Student: What is the target, and where does the binder sit on it?

Tutor: It is a ribosome hibernation promoting factor from a candidate division Zixibacteria bacterium, possibly just one domain of it. The site is mostly helical, with hydrophobic patches among charged side chains.

Student: The target sequence is MELRITGRRLDLTPEIKDYAETAVAGLDRFFDKIIDTHLILEVEKHRMRAELSVSVHGQQLIAHAETDDLYISIDDVVDKMQRQLKKYNAKMKDYRGMTDEEKKNLAMKLTEEIRENQDQL

The starting design, a 92-residue minibinder, is SEREAVERRARRNIRRAKEKIADPRTDPMARVFLENLVEALEEVLAGRVRLSVAGLRALARDLEVLEQSDDPDRVMWYALRGLQIYFRAARQ

Predicted starting complex, target first:
Amino acid sequence: MELRITGRRLDLTPEIKDYAETAVAGLDRFFDKIIDTHLILEVEKHRMRAELSVSVHGQQLIAHAETDDLYISIDDVVDKMQRQLKKYNAKMKDYRGMTDEEKKNLAMKLTEEIRENQDQL
Amino acid sequence: SEREAVERRARRNIRRAKEKIADPRTDPMARVFLENLVEALEEVLAGRVRLSVAGLRALARDLEVLEQSDDPDRVMWYALRGLQIYFRAARQ
């Protein structure tokens, strides 16, 4: 997945870039077919705007978020995009049909899978 | 400083997360993730695992979302992001 970040009326500090890259990289965990992403960040007075476009399987998806906190806007736009991507065969299991023990075991299994994946280069 | 402000927010989020962990009505998956993220954030605040300011901000935000949300998809998304941030840092 290739990520481009554009700032409008905003200096893209290393901190902002690092935060945005971390937030957007999470999409790859759940959606194998993401080709390109483009995040546009804009500041106007107290309005912190984030627009995320994602290219997947011959389609382009776009989400927008605007709050008074740039980092919250980044998180919100990624969350909105994640919801749109779910209809393209996200690997989420049907949670509502699970028992309490199954829910607990799923969380434990996913935790261990992430721990193990950080041991791979 | 910016880091000190993020650490204060993280400590507040830990306190609120512990209240949700103690609530018997809390969803079992959310409880596991809340416990894991609280432990992770406490390790970072104690200085046993190093994170950049951006990483710490993201991890603190992940915990905040889990404390405030009942949506399983949102809980899972932010929990897994937080664990990835932490385990990557802990490997170093």
């Amino acid at each position: 997945m290739e990520l481009r970040i554009t700032g409008r009326r905003l200096d893209l500090t290393p901190e902002i870039k690092d935060y945005a890259e971390t937030a957007v990289a999470g999409l790859d965990r759940f959606f194998d077919k993401i080709i390109d992403t483009h995040l546009i960040l804009e500041v106007e007075k107290h309005r912190m705007r984030a627009e995320l476009s994602v290219s997947v399987h011959g389609q382009q998806l776009i989400a927008h978020a605007e709050t008074d906190d740039l980092y919250i806007s980044i998180d919100d736009v990624v969350d909105k995009m994640q919801r749109q991507l779910k209809k393209y065969n996200a690997k989420m299991k049907d949670y509502r049909g699970m028992t309490d023990e199954e829910k607990k075991n799923l969380a434990m299994k996913l935790t261990e899978e992430i721990r193990e994946n950080q041991d791979q280069l | 400083s910016e880091r000190e402000a993020v650490e204060r927010r993280a400590r507040r989020n830990i306190r609120r997360a512990k209240e949700k962990i103690a609530d018997p009505r809390t969803d079992p998956m959310a409880r596991v993730f809340l416990e894991n993220l609280v432990e992770a954030l406490e390790e970072v605040l104690a200085g046993r695992v190093r994170l950049s300011v951006a990483g710490l901000r993201a991890l603190a935000r992940d915990l905040e979302v889990l404390e405030q949300s009942d949506d399983p998809d949102r809980v899972m998304w932010y929990a897994l992001r937080g664990l990835q941030i932490y385990f990557r840092a802990a490997r170093q």

Tutor: Every structure we discuss is a computed model, and every outcome is a prediction rather than a measurement. Each mutant is compared with the baseline, the best design so far, and all edits are in the binder.

Student: Is Asn36Asp expected to raise or lower affinity?

Tutor: It is expected to lower it. Asn36, in helix 2, hydrogen-bonds to the target's Thr111, and the mutant has no reliable docked position. Aspartate is similar in size, but it is charged and cannot donate a hydrogen bond, so the site may prefer a neutral amide.

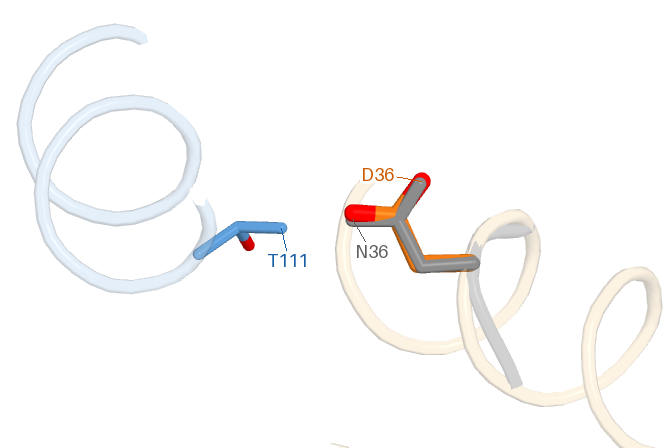
Asn36Asp, overlaid on the baseline pose near the target's Thr111, with the old side chain gray, the new one orange and target residues blue. Dashes in these pictures mark polar contacts in a single prediction; the description keeps to bonds found in a majority of the models.

Student: Quick check on Pro72Ala: gain, loss or wash?

Tutor: A predicted loss. Pro72, early in helix 4, rests against the target's Tyr95, while the mutant cannot be placed with confidence. Proline's ring may both cover the tyrosine and steady the start of the helix.

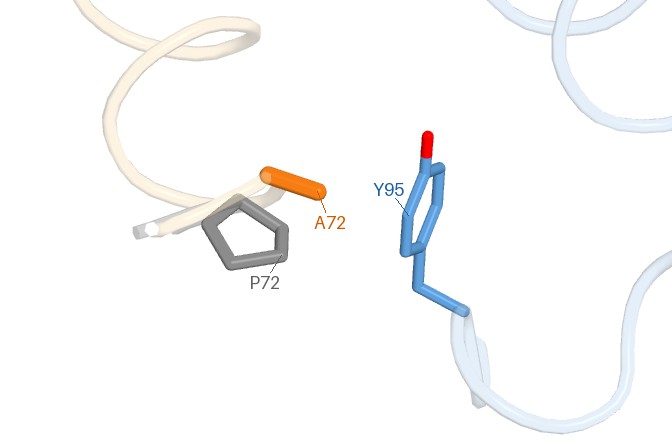
Pro72Ala, overlaid on the baseline pose, beside the target's Tyr95.

Student: Do Met76Gln and Arg91Glu together give better affinity than the baseline has?

Tutor: No, predicted affinity is about equal, so neither is kept. In helix 4, Met76 lies against the target's Met92 and Leu110, and glutamine retains only Leu110. Binder residue 91 trades its salt bridge to the target's Asp119 for contact with Gln118, which the binder's Arg88 now touches too. That bridge looks dispensable, though the changes could offset each other.

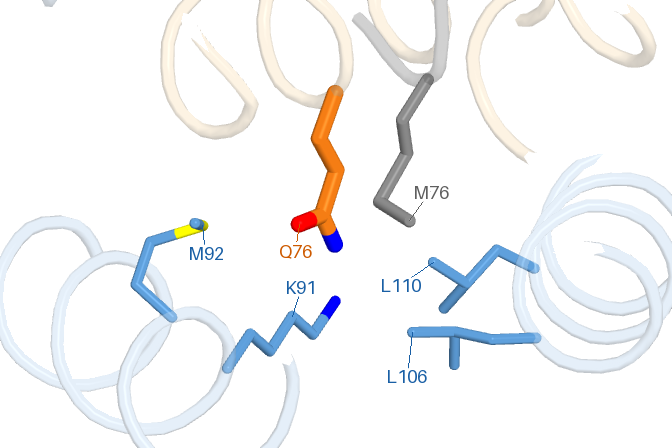
Met76Gln with the target's Lys91, Met92, Leu106 and Leu110.

Student: Should Val32Ser with Met76Lys strengthen or weaken binding?

Tutor: It is predicted to weaken it, and the modelled arrangement becomes uncertain. Val32, in helix 2, had nestled against the target's Lys104, Ala107 and Met108, and Met76 against its Met92 and Leu110. A hydroxyl and a charge probably suit these largely greasy surfaces poorly, but either edit could be responsible.

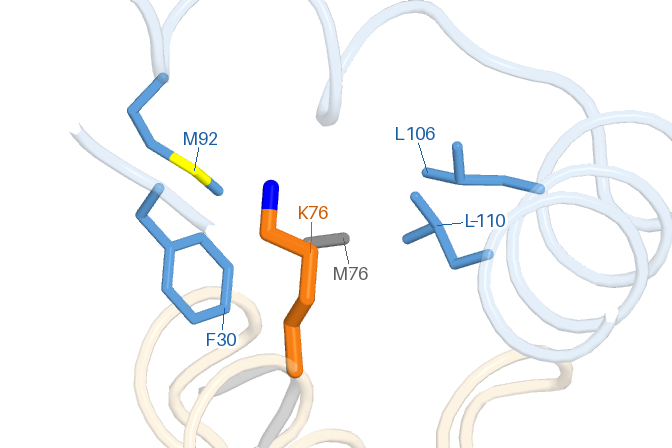
Met76Lys among the target's Phe30, Met92, Leu106 and Leu110.

Student: Met29Lys plus Phe87Val: gain, loss or wash?

Tutor: A computed loss. Met29, in helix 2, contacts the target's Tyr95, Lys103 and Ala107, while Phe87, in helix 4, covers its Thr111, Ile114, Arg115 and Gln118. The mutant finds no dependable fit. Lysine may be repelled by the target's Lys103, and valine offers much less surface than a ring.

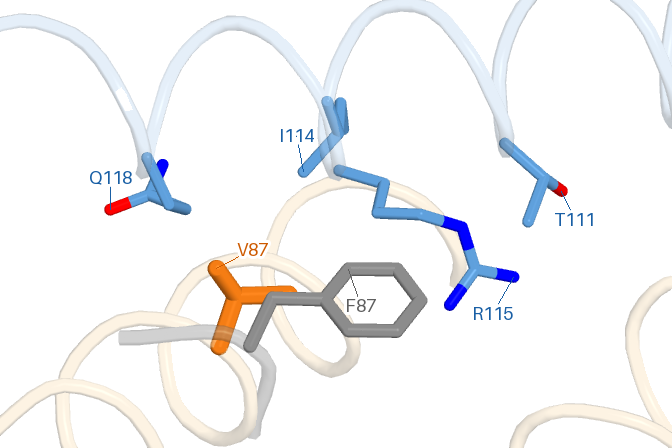
Phe87Val, overlaid on the baseline pose, with the target's Thr111, Ile114, Arg115 and Gln118.

Student: Does Ser52His with Tyr78Asn improve on the baseline's affinity?

Tutor: No, predicted affinity is poorer, and the docking is unresolved. Ser52, in a loop, only grazes the target's Asp18. Tyr78, in helix 4, leans on the target's Asp75 and hydrogen-bonds to its backbone. Asparagine may be too short for that, although the histidine could also contribute.

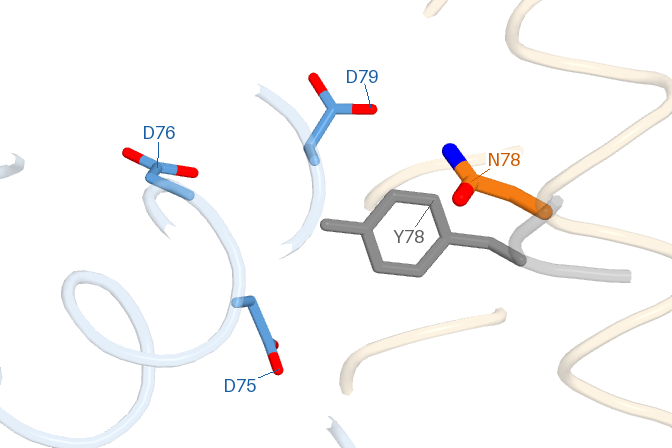
Tyr78Asn, overlaid on the baseline pose, near the target's Asp75, Asp76 and Asp79.

Student: Is Phe33Ser expected to enhance or reduce affinity?

Tutor: To reduce it, by prediction. Phe33, in helix 2, sits on the target's Ala107, and with serine no clear binding mode emerges. A small alanine leaves room for a bulky partner, and serine probably leaves that space unfilled.

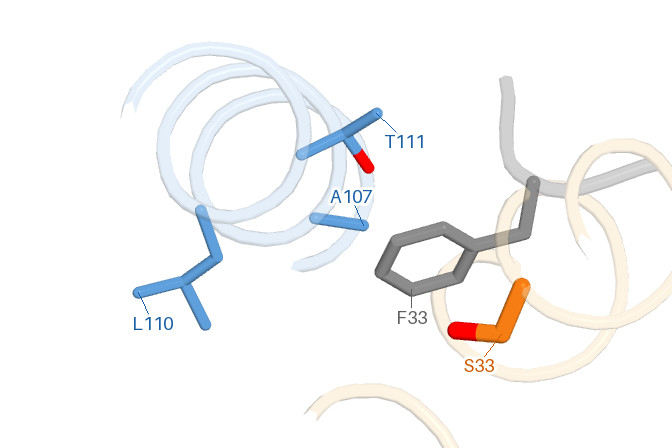
Phe33Ser near the target's Ala107, Leu110 and Thr111.

Student: What about Glu2Arg with Phe87Leu: gain, loss or wash?

Tutor: A modelled loss, without a trustworthy complex. Glu2, in helix 1, lies near the target's like-charged Glu15, so reversing its charge looks helpful on paper. Leucine, however, lacks the flat ring that Phe87 lays across the target's Ile114 and Arg115. Position 87 may want an aromatic, but neither this leucine nor the earlier valine is tested alone.

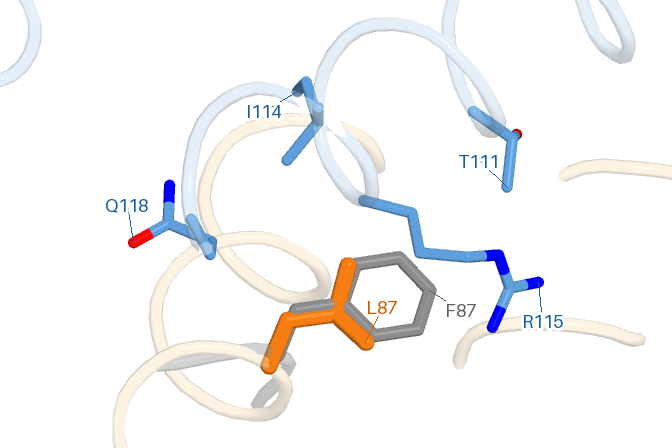
Phe87Leu, overlaid on the baseline pose, with the target's Thr111, Ile114, Arg115 and Gln118.

Student: Do Met29Phe and Phe87Tyr give better affinity than the baseline?

Tutor: Yes, far better predicted affinity, and this mutant becomes the baseline. Phe29 keeps methionine's target partners, Tyr95, Lys103 and Ala107, and adds Met92, Leu106 and Leu110, apparently filling a hydrophobic hollow. Tyr87 stays on the target's Ile114 and Arg115 and gains a hydrogen bond to Arg115, while contact with Thr111 and Gln118 fades.

The binder also loses Pro28's contact with the target's Lys103 and Arg91's bridge to its Asp119. The two edits arrive together, so the credit cannot be divided.

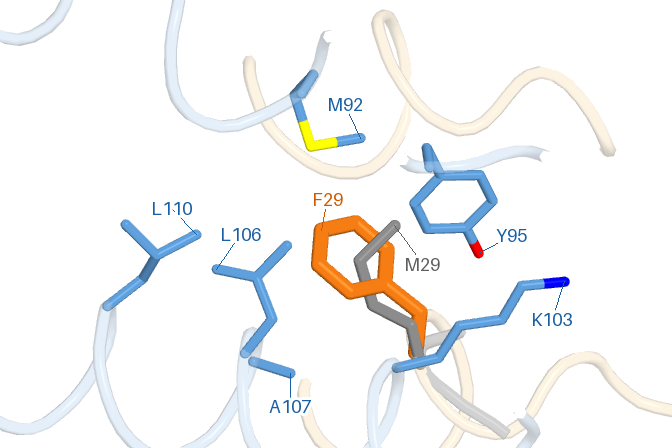
Met29Phe among the target's Met92, Tyr95, Lys103, Leu106, Ala107 and Leu110.

Student: Is Asp27Phe with Leu80Met likely to raise or lower affinity?

Tutor: It is predicted to lower it sharply, leaving the binder's placement in doubt. Asp27, in the loop before helix 2, hydrogen-bonds to the target's Tyr95 and forms a salt bridge with its Lys103. Phenylalanine's side chain can do neither. That seems the likelier cause, though Leu80, in helix 4, may also fit the target's Leu110 and Ile114 better than flexible methionine.

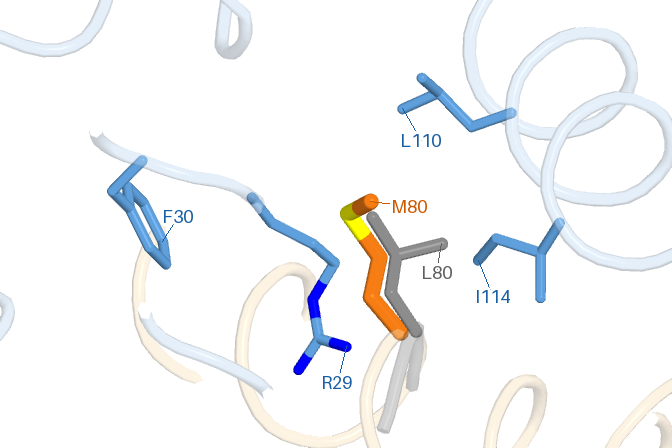
Leu80Met near the target's Arg29, Phe30, Leu110 and Ile114.

Student: Quick check on Val32Ala: gain, loss or wash?

Tutor: A predicted loss. Valine reaches the target's Lys104, Ala107 and Met108, whereas alanine merely brushes Ala107. Together with the earlier serine mutant, this suggests that position 32 needs some nonpolar bulk.

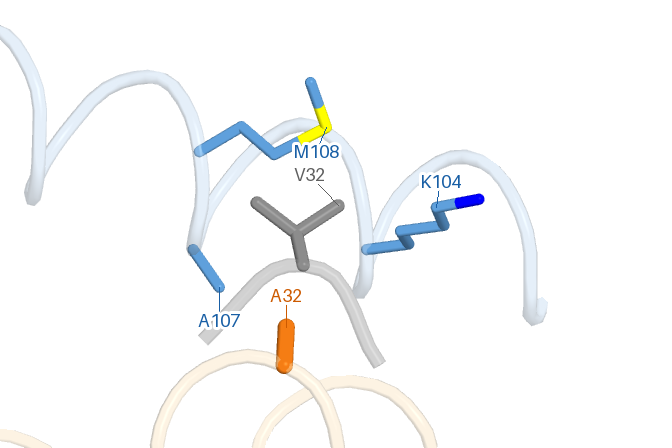
Val32Ala beside the target's Lys104, Ala107 and Met108.

Student: Does Ala58Leu with Trp77Phe beat the baseline on affinity?

Tutor: Yes, predicted affinity is better, and both edits carry forward. In the baseline, Ala58 in helix 3 has no consistent partner, while leucine reaches the target's Tyr19, Thr22 and Ala23. Trp77, in helix 4, by now contacts only the target's Phe31, while phenylalanine also meets Gly26, Leu27, Phe30, Val78 and Gln82.

The binder's Ala54, Asp71 and Asp73 also pick up the target's Tyr19, Lys86 and Asn89, respectively. A smaller ring and a longer aliphatic chain may together seat the helices more snugly.

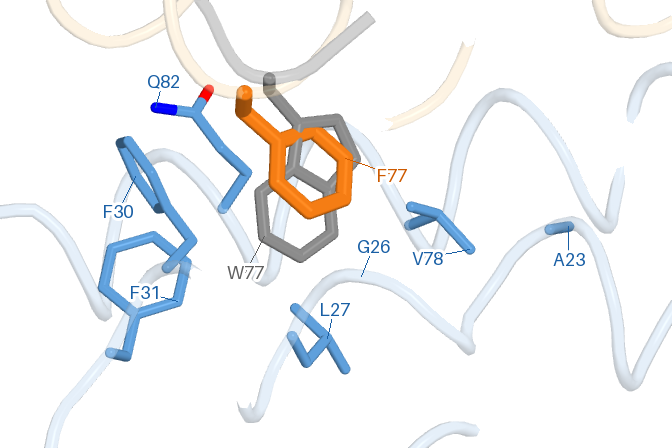
Trp77Phe among the target's Ala23, Gly26, Leu27, Phe30, Phe31, Val78 and Gln82.

Student: Should Pro28Glu with Ile85Leu strengthen or weaken binding?

Tutor: The prediction is weaker binding. Pro28, in helix 2, touches the target's Asp100. Glutamate keeps that contact and bridges to the target's Lys104, but puts negative charge beside Asp100. In helix 4, leucine loses Ile85's hold on the target's Thr22. Among other shifts, the binder's Val32 leaves the target's Met108. Repulsion or lost packing may outweigh the new bridge.

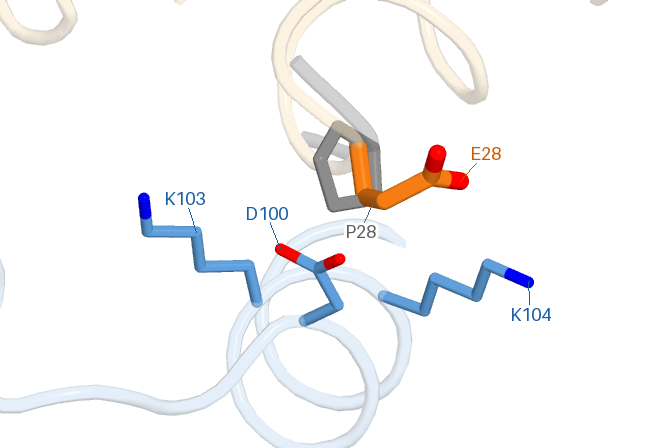
Pro28Glu near the target's Asp100, Lys103 and Lys104.

Student: Gln84Met: gain, loss or wash?

Tutor: A predicted gain, making this the new baseline. Gln84, in helix 4, only skims the target's Ala25, Gly26, Arg29, Ile114 and Gln118. Methionine settles against Ala25, plausibly replacing a poorly satisfied amide with useful nonpolar contact.

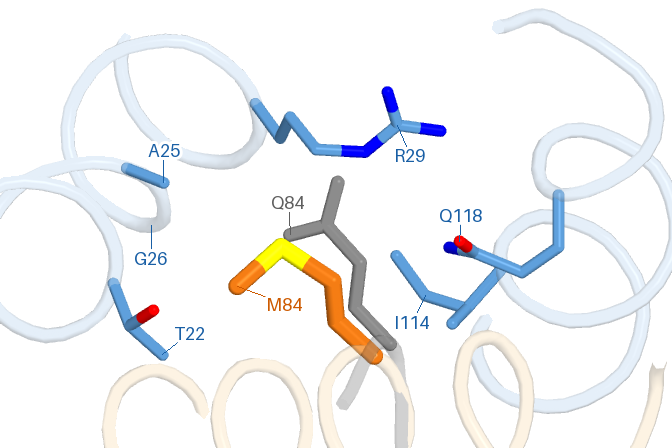
Gln84Met with the target's Thr22, Ala25, Gly26, Arg29, Ile114 and Gln118.

Student: Does Asp71Gly give better affinity than the baseline?

Tutor: No, computed affinity is poorer. Asp71, in the loop before helix 4, forms a salt bridge with the target's Lys86. Glycine makes no lasting contact and may loosen the loop. The binder's Pro28 regains the target's Lys103, but that apparently does not compensate.

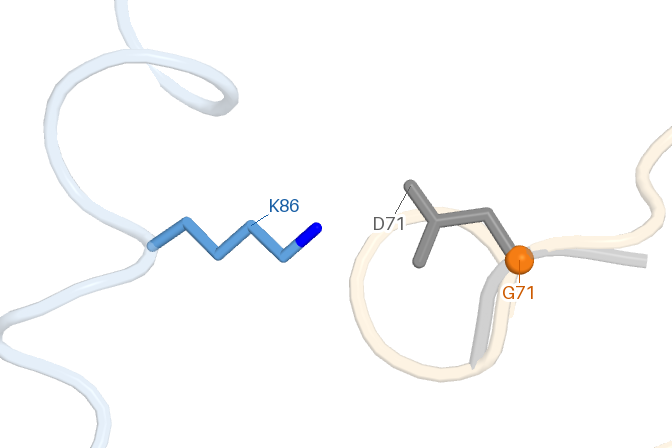
Asp71Gly beside the target's Lys86.

Student: Is Met84Ile expected to enhance or reduce affinity?

Tutor: It is expected to do neither, so methionine stays. Isoleucine keeps the target's Ala25 and adds its Phe30 and Ile114. Meanwhile the binder's Phe77, Leu80 and Ala54 lose the target's Phe30, Ile114 and Tyr19, respectively. The packing seems to be redistributed rather than increased.

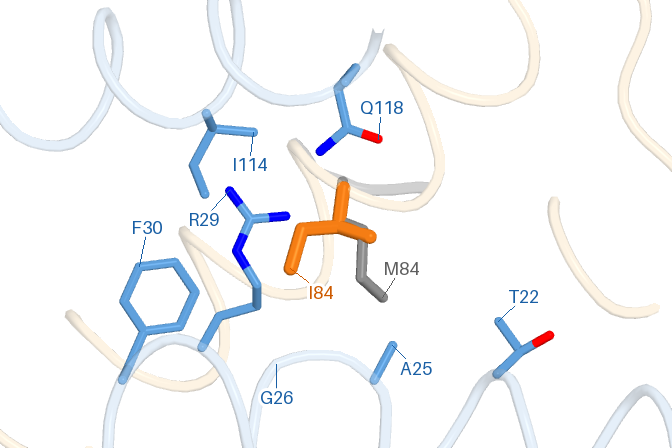
Met84Ile with the target's Thr22, Ala25, Gly26, Arg29, Phe30, Ile114 and Gln118.

Student: Asp27His plus Tyr78Leu: gain, loss or wash?

Tutor: A large predicted loss, with no convincing bound arrangement. Histidine lacks the negative charge that pairs Asp27 with the target's Lys103, and may disturb its hydrogen bond to Tyr95. Leucine cannot make the hydrogen bond that Tyr78 now forms with the target's Asp79. Both Asp27 replacements accompany steep drops, but neither is isolated.

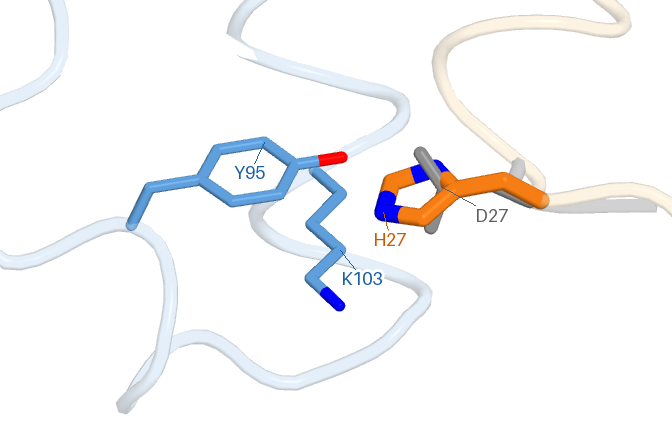
Asp27His, overlaid on the baseline pose, near the target's Tyr95 and Lys103.

Student: Which design comes out best overall?

Tutor: The one carrying Met29Phe, Ala58Leu, Trp77Phe, Gln84Met and Phe87Tyr. It is predicted to bind far better than the start, and its interface is modelled with confidence. Its sequence is SEREAVERRARRNIRRAKEKIADPRTDPFARVFLENLVEALEEVLAGRVRLSVAGLRLLARDLEVLEQSDDPDRVMFYALRGLMIYYRAARQ

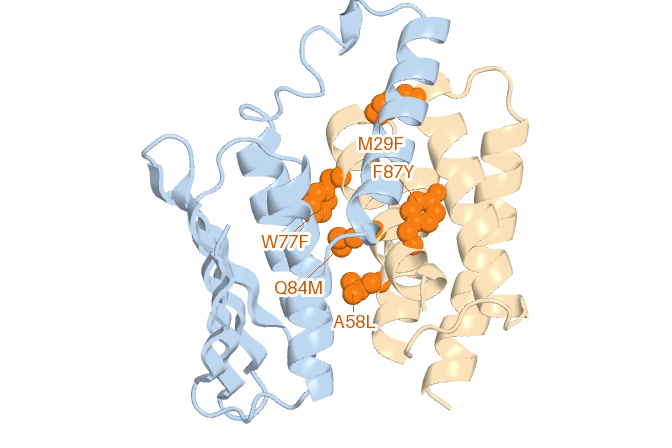
The final complex, with the target pale blue, the binder pale orange and side chains that differ from the start as orange spheres.

Student: So what does this target want from a binder?

Tutor: The predictions favor a well-filled hydrophobic interface. In helix 2, that means Phe29 in the hollow by the target's Met92, Tyr95 and Leu106, with Val32 and Phe33 over its Ala107. Helices 3 and 4 supply Leu58 against the target's Tyr19, Pro72 against its Tyr95, Phe77 by its Phe30 and Phe31, and methionine or isoleucine at 84 against its Ala25.

They also favor matched polar partners: the binder's Asp27 for the target's Tyr95 and Lys103, Asn36 for its Thr111, Asp71 for its Lys86, Tyr78 for its Asp79, and Tyr87 for its Arg115.

They disfavor shrinking binder positions 32 or 33, charging 36, and stripping the side chain at 71 or the ring at 72. With less certainty, since these edits come in pairs, they also argue against replacing Asp27 or Tyr78, putting lysine at 29 or 76, losing the aromatic ring at 87, and placing an acid beside the target's Asp100.